# Nanobody substitutions against a bacterial STAS/SEC14 domain-containing protein

The target is a bacterial STAS/SEC14 domain-containing protein: MSYQIQVSKDGTYIIGKITGELTRDTAQQLAKEYAEMIESTGIKRILNDVRGVRDQMSTIGAYDYAYKDVKSIGLPRDIRAAILADEGDRSHHFQETVAHNAGYLVKVFHSFDQAILWLFDSKAC

Starting nanobody (numbered sequentially, not by an antibody scheme): EVQLVESGGGLVQAGESLRLSCAASGSTSNILIMGWYRQPPGKQREGVAAITKYDTTLYAESVKGRFAISKANAKNTVYLQMNSLRPEDTAVYYCKVLLPRNSYWGQGTQVTVSS

Backbone model:
Amino acid sequence: MSYQIQVSKDGTYIIGKITGELTRDTAQQLAKEYAEMIESTGIKRILNDVRGVRDQMSTIGAYDYAYKDVKSIGLPRDIRAAILADEGDRSHHFQETVAHNAGYLVKVFHSFDQAILWLFDSKAC
Amino acid sequence: EVQLVESGGGLVQAGESLRLSCAASGSTSNILIMGWYRQPPGKQREGVAAITKYDTTLYAESVKGRFAISKANAKNTVYLQMNSLRPEDTAVYYCKVLLPRNSYWGQGTQVTVSS
């Protein structure tokens, strides 16, 4: 499994680029690194770039990730997370729904520009 | 504190152009992103365009090729050139600036495009 996490060049969001399989285990590892980076930087806008990767989580796995794993890791409830997926890739929409129902602001996009514009649309100013 | 003053809105016919301006004043030295958002009648606010301090531009798909964002750094001002306007572009347009720990919104300017 591989992914790279970095702060955007302008310092306004954290980008995680996933190049391996997206499983419950890789999502946990990624969430832990996001939590650490949020703590150290104060940045709460997350771009998950999953283009070229299908969501491999089962329905139960996605539910457990959203309700159990994320809580155990301690991701702040006030993060704003965009999922950037390939056009036509609908495998990430179940995770979007379950994460939203678990109290997180998550949305899937197929355009980089629209994902970033949405991340900057903060209602808490 | 940053204060934002928008101007340039109005009533136009479909196919016409408008140019919006947003001047930022106050503690502006750390602005990272300047952008435009709009709220169509009865709909949620949506992003239109943004420009970063590194001059990277971002556009909603619905406005690509019709709208152009630019800035004048010496004036701390961002512009939105809106060409080939359509009735669905009707909205209150808001300027927004993003700083490392804060963001600020303008009061909004109405753009109305009649068919």

Every structure here, and every gain, loss or tie, is computed rather than measured.

## 1. L58Y, L98E

Binder L58, in CDR2, lies against the target's helical F112, D113, I116 and L117, while L98, in CDR3, touches target T12, R45 and F120. Computed binding is tighter, so this mutant becomes the running best.

Y58 keeps the same neighbours. E98 leaves T12, stays against F120 and forms a salt bridge with target R45. The larger ring or the charge pairing could be responsible.

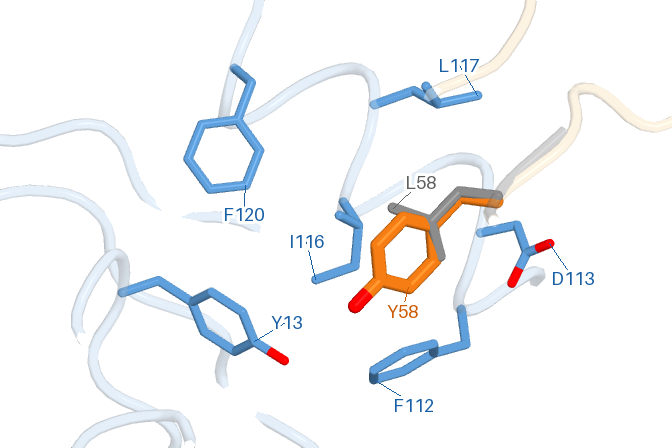
L58Y (old side chain gray, new orange) beside target F112, D113, I116 and L117 (blue). Each close-up shows one of several predicted models, with close polar atoms joined by dashes; some don't hold up in repeat predictions, and the text doesn't count them.

## 2. Y54V, K96Y, S103E

Binder Y54 touches target K9 and D10, K96 hydrogen-bonds to the F120 backbone near target R45, and S103 grazes S122. Predicted affinity improves, and all three substitutions carry forward.

V54 keeps only D10, Y96 retains the backbone bond, and E103 hydrogen-bonds to S122. Binder A50 and Y58 gain F120, T52 gains D10, and L32 loses T12. Removing a positive charge beside target R45 plausibly helps, though this mutant doesn't isolate that.

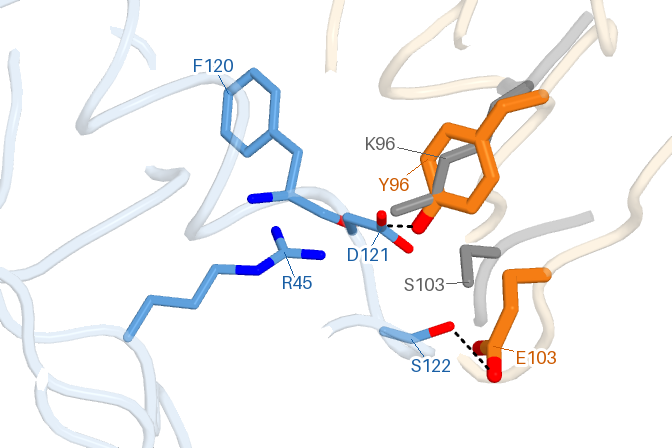
K96Y and S103E with target R45, F120, D121 and S122.

## 3. I33T, T56N

Binder I33, in CDR1, rests against target T12 and F120, and T56 brushes D10. With these substitutions, binding is likely to be poorer, so neither is kept.

N56 hydrogen-bonds to D10, but T33 loses T12. The new bond may not repay the lost nonpolar contact.

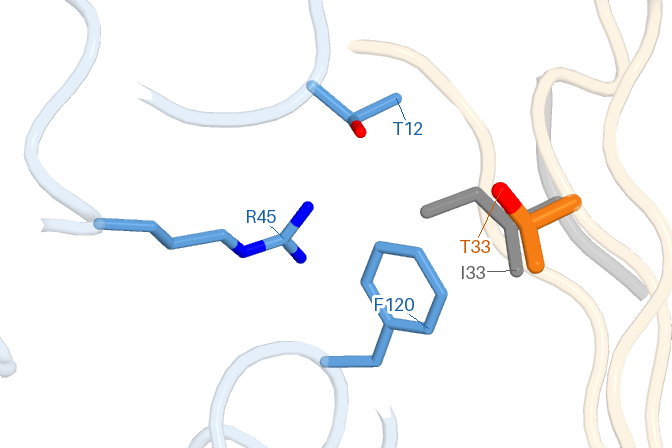
I33T with target T12, R45 and F120.

## 4. A50V, T56P, Y58L

Binder A50 touches target F120 and T56 grazes D10. Y58 covers the helix from F112 to F120 and, in the running best, hydrogen-bonds to D10. Predicted affinity is sharply down.

The mutant cannot be placed reliably, so its contacts are unknown. Leucine cannot make tyrosine's hydrogen bond, and proline might distort CDR2.

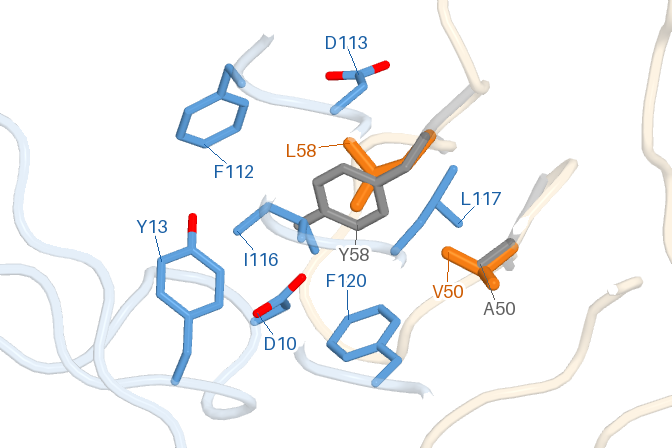
Y58L and A50V overlaid on the earlier pose, with target D10, I116 and F120.

## 5. Y58N, Y59H, E103F

Binder Y58 spans target D10 and the helix, Y59's backbone bonds to D113, and E103 bonds to S122. Computed binding is much weaker.

No dependable complex emerges. Asparagine probably covers too little helix, and phenylalanine has no polar group for S122.

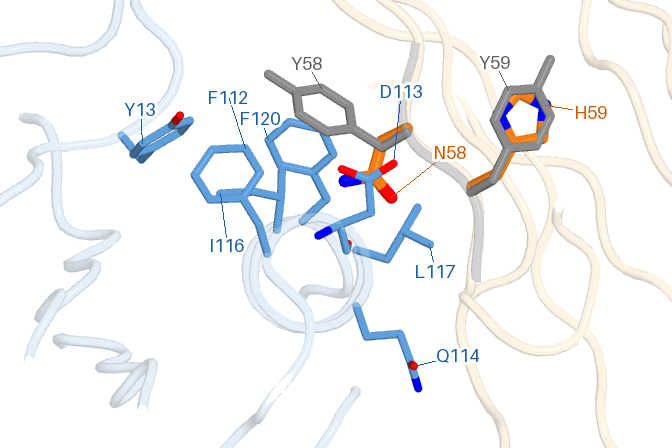
Y58N and Y59H overlaid on the earlier pose, with target D113, I116 and L117.

## 6. I33R, Y96K

Binder I33 contacts target T12 and F120, and Y96 bonds to the F120 backbone. Modelled affinity worsens greatly.

R33 keeps F120, forms a salt bridge with D10 and hydrogen-bonds to T12, while K96 keeps the backbone bond. However, both put positive charge near target R45, and binder A50, T52 and V54 lose contacts. Repulsion and disturbed packing probably outweigh the new bonds.

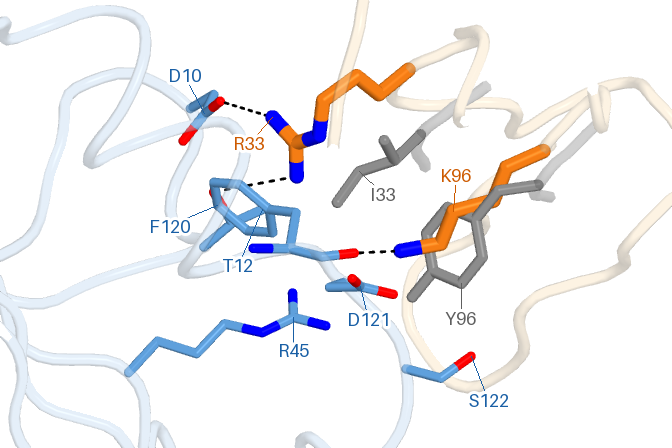
I33R and Y96K with target D10, T12, R45 and F120.

## 7. I33R, E98L, E103S

Binder I33 touches target T12 and F120, E98 pairs with target R45, and E103 bonds to S122. If all three are replaced, binding is expected to be poorer.

R33 again bonds to D10 and T12, L98 trades the salt bridge for T12 and F120, and S103 keeps a bond to S122. Binder A50, T52 and V54 again lose contacts, suggesting that arginine unsettles CDR2. The smaller penalty than in mutant 6 may reflect the absence of K96.

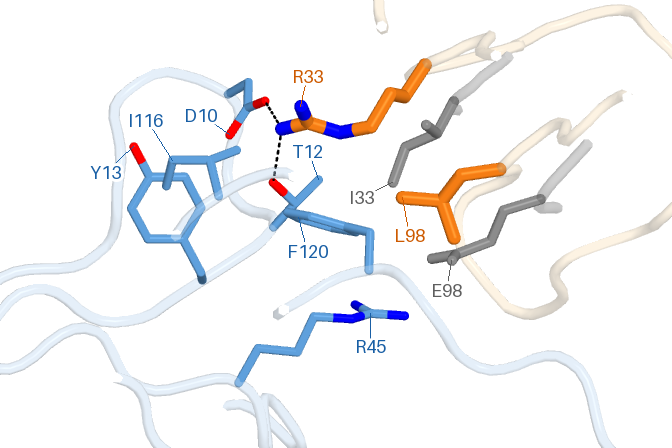
I33R and E98L with target D10, T12, R45 and F120.

## 8. I33F

This time binder I33, against target T12 and F120, changes alone. Predicted affinity goes down.

F33 keeps F120 but loses T12. Binder L32, Y96 and E98 gain contacts while A50, T52 and V54 lose them, so the ring may be too bulky to preserve the fit.

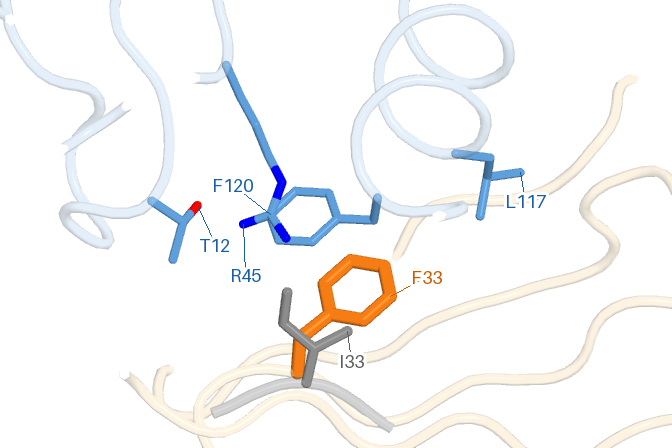
I33F with target T12, R45, L117 and F120.

## 9. I33L

Leucine replaces its isomer, binder I33, at the contact with target T12 and F120. The computed result is weaker binding.

L33 holds F120 but not T12, and binder A50 and Y58 lose F120, although L32 and E98 gain contacts. With size unchanged, isoleucine's branching near the backbone appears to matter.

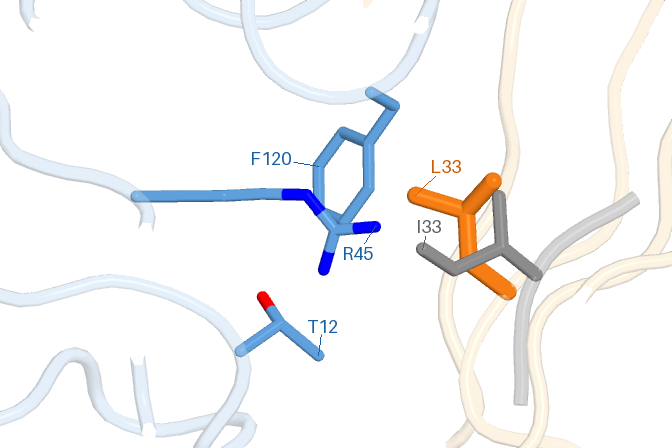
I33L with target T12, R45 and F120.

## 10. Y58L

Binder Y58, which lies along the target helix and bonds to D10, reverts to leucine. Predicted affinity worsens substantially.

L58 touches the same helix residues but lacks the D10 bond. That points to tyrosine's hydroxyl, though its broad ring may also contribute.

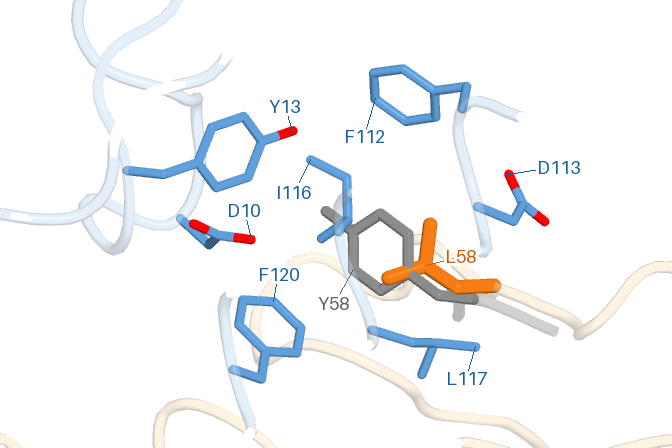
Y58L with target D10, D113, I116, L117 and F120.

## 11. I33L, Y58R, Y96L

Binder I33 meets target T12 and F120, Y58 joins D10 to the helix, and Y96 bonds to the F120 backbone. With all three changed, binding is likely to be far poorer.

There is no trustworthy pose to inspect. I33L and losing Y58 are each unfavourable separately, so Y96L need not be to blame.

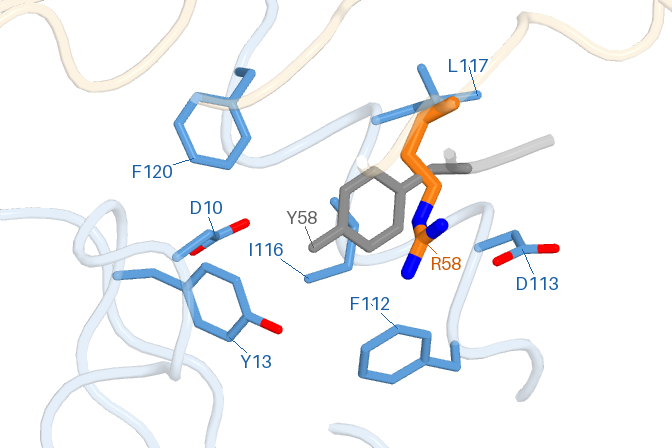
Y58R with target D10, D113, I116 and F120.

## 12. T52Y

Binder T52, in CDR2, sits against target D10 and F120. Predicted affinity drops steeply.

The mutant's placement is uncertain, but tyrosine may simply not fit a space that suits threonine.

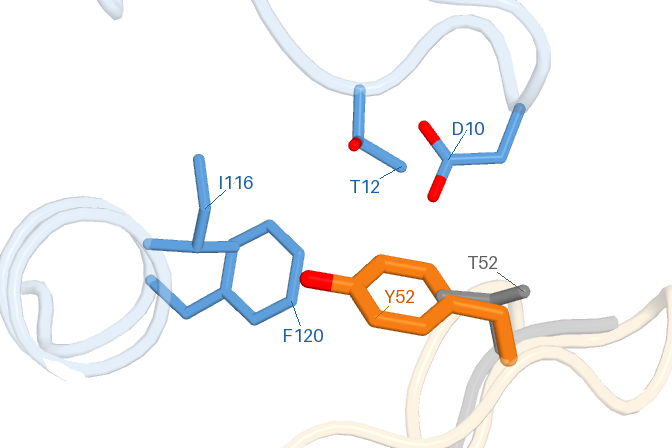
T52Y overlaid on the earlier pose, with target D10, T12, I116 and F120.

## 13. E98S

Serine replaces binder E98, the salt-bridge partner of target R45. Computed binding is essentially unaltered, and the running best keeps E98.

S98 hydrogen-bonds to that arginine instead, suggesting that a neutral polar partner is enough.

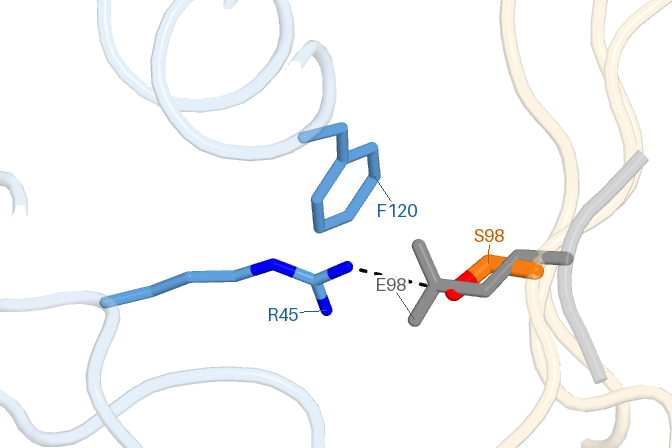
E98S with target R45 and F120.

## 14. I33A, T57I

Binder I33 leans on target T12 and F120, while T57 only skims D113. Modelled affinity gets much worse.

A33 loses T12, I57 remains peripheral, and binder K64 loses its packing against D113. Given the other substitutions at 33, alanine is the likelier cause, though it isn't isolated.

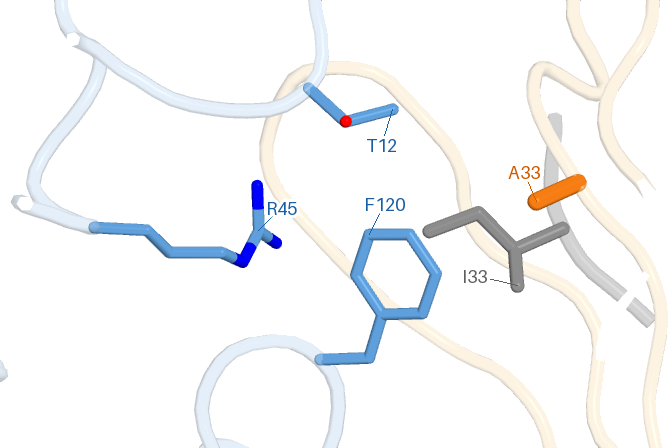
I33A with target T12, R45 and F120.

## 15. Y96M

Binder Y96 hydrogen-bonds to the backbone of target F120. If it becomes methionine, binding is expected to be better, making this the running best.

M96 only grazes F120, and binder Y58 loses F112. Binder E103 gains a bond to the S122 backbone, despite nearing the like-charged target D121. Flexible methionine may let CDR3 settle, but the contacts don't clearly explain the gain.

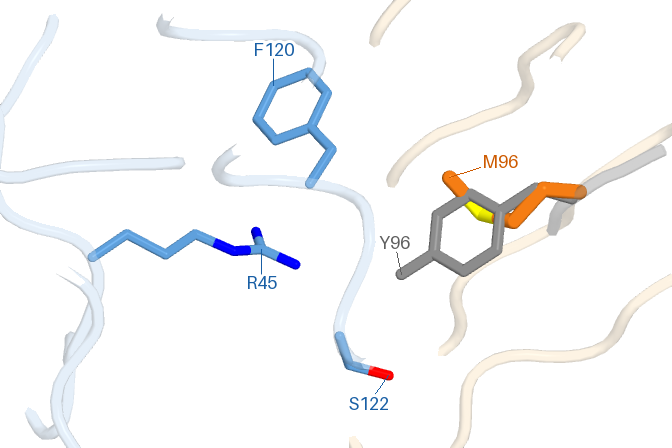
Y96M with target R45, F120 and S122.

## 16. I33A, Y58R, E103R

Binder I33 touches target T12 and F120, Y58 engages D10 and the helix, and E103 bonds to S122 near D121. Predicted affinity is heavily down.

No reliable pose results. Arginine at 103 might suit D121, but losing I33 and Y58 probably swamps any benefit.

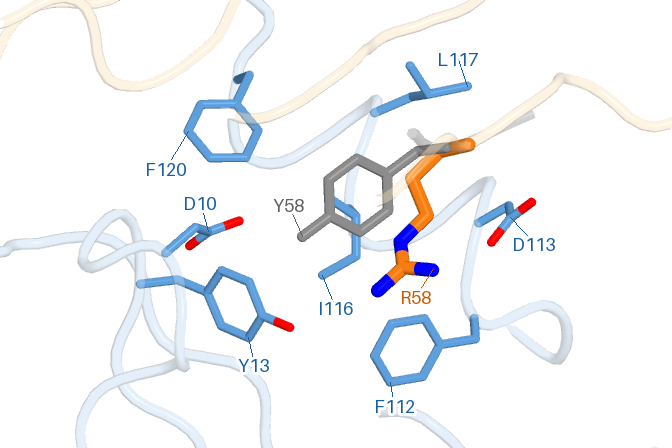
Y58R with target D10, D113, L117 and F120.

## 17. A50L, Y58R, Y59L

Binder A50 touches target F120, Y58 spans D10 and the helix, and Y59's backbone bonds to D113. Computed binding is far weaker.

The binding geometry is unresolved. Leucine at 50 may crowd F120, and arginine may replace tyrosine's ring poorly despite the nearby aspartates.

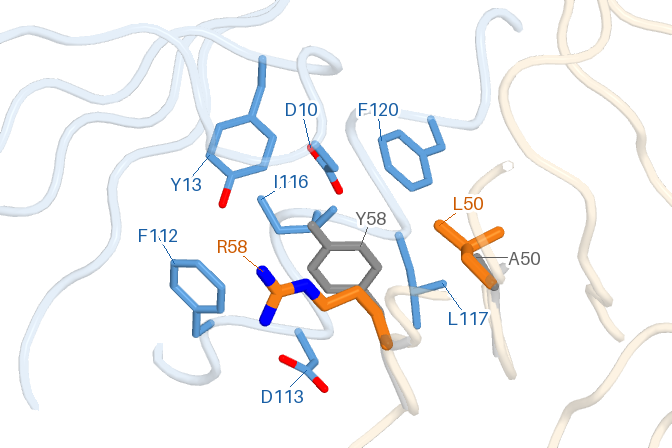
Y58R and A50L overlaid on the earlier pose, with target D10, D113 and F120.

## 18. V54T, Y58D, Y59L

Binder V54 touches target D10, Y58 contacts D10 and the helix, and Y59 holds D113 through its backbone. Predicted affinity worsens severely.

No convincing placement is found. Aspartate at 58 would likely sacrifice packing and repel target D10 and D113.

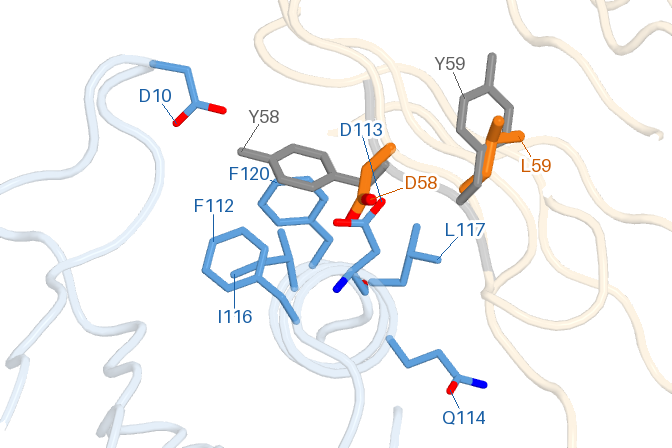
Y58D and Y59L overlaid on the earlier pose, with target D10, D113 and L117.

## The overall best and what this target wants

Mutant 15 carries Y54V, L58Y, K96M, L98E and S103E, and is predicted to bind far better than the start.

Its sequence: EVQLVESGGGLVQAGESLRLSCAASGSTSNILIMGWYRQPPGKQREGVAAITKVDTTYYAESVKGRFAISKANAKNTVYLQMNSLRPEDTAVYYCMVELPRNEYWGQGTQVTVSS

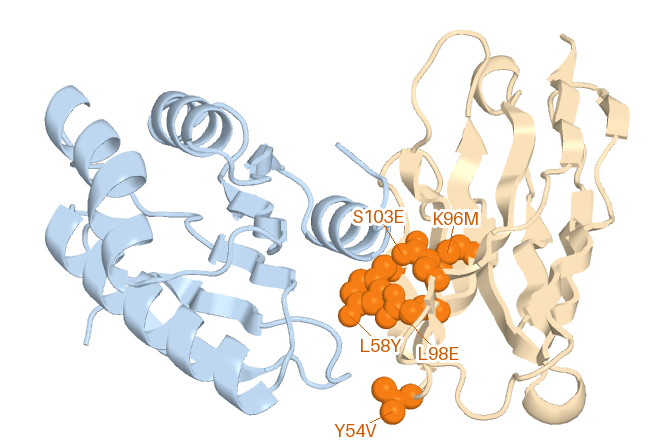
The final complex, with the target pale blue, the binder pale orange and substituted side chains as orange spheres.

The predictions favor close packing around target F120 and its helix, edged by polar contacts. The strongest cases are tyrosine at binder position 58, covering the helix while bonding to D10, and isoleucine at 33, fitting against T12 and F120. Small residues look preferable at 52 and, less certainly, 50.

In CDR3, they favor uncharged methionine at 96 and accept glutamate or serine at 98 opposite target R45. Glutamate at 103 bonds to target S122, though neither its benefit nor that of V54 is isolated. The untested binder framework also makes contacts: Y37 with target L117, R45 with target D121, E61 with target S111 and K64 with target D113.

They disfavor positive charge near target R45, bulk at binder position 52, and every tested replacement of binder I33 or Y58, even one that adds a salt bridge.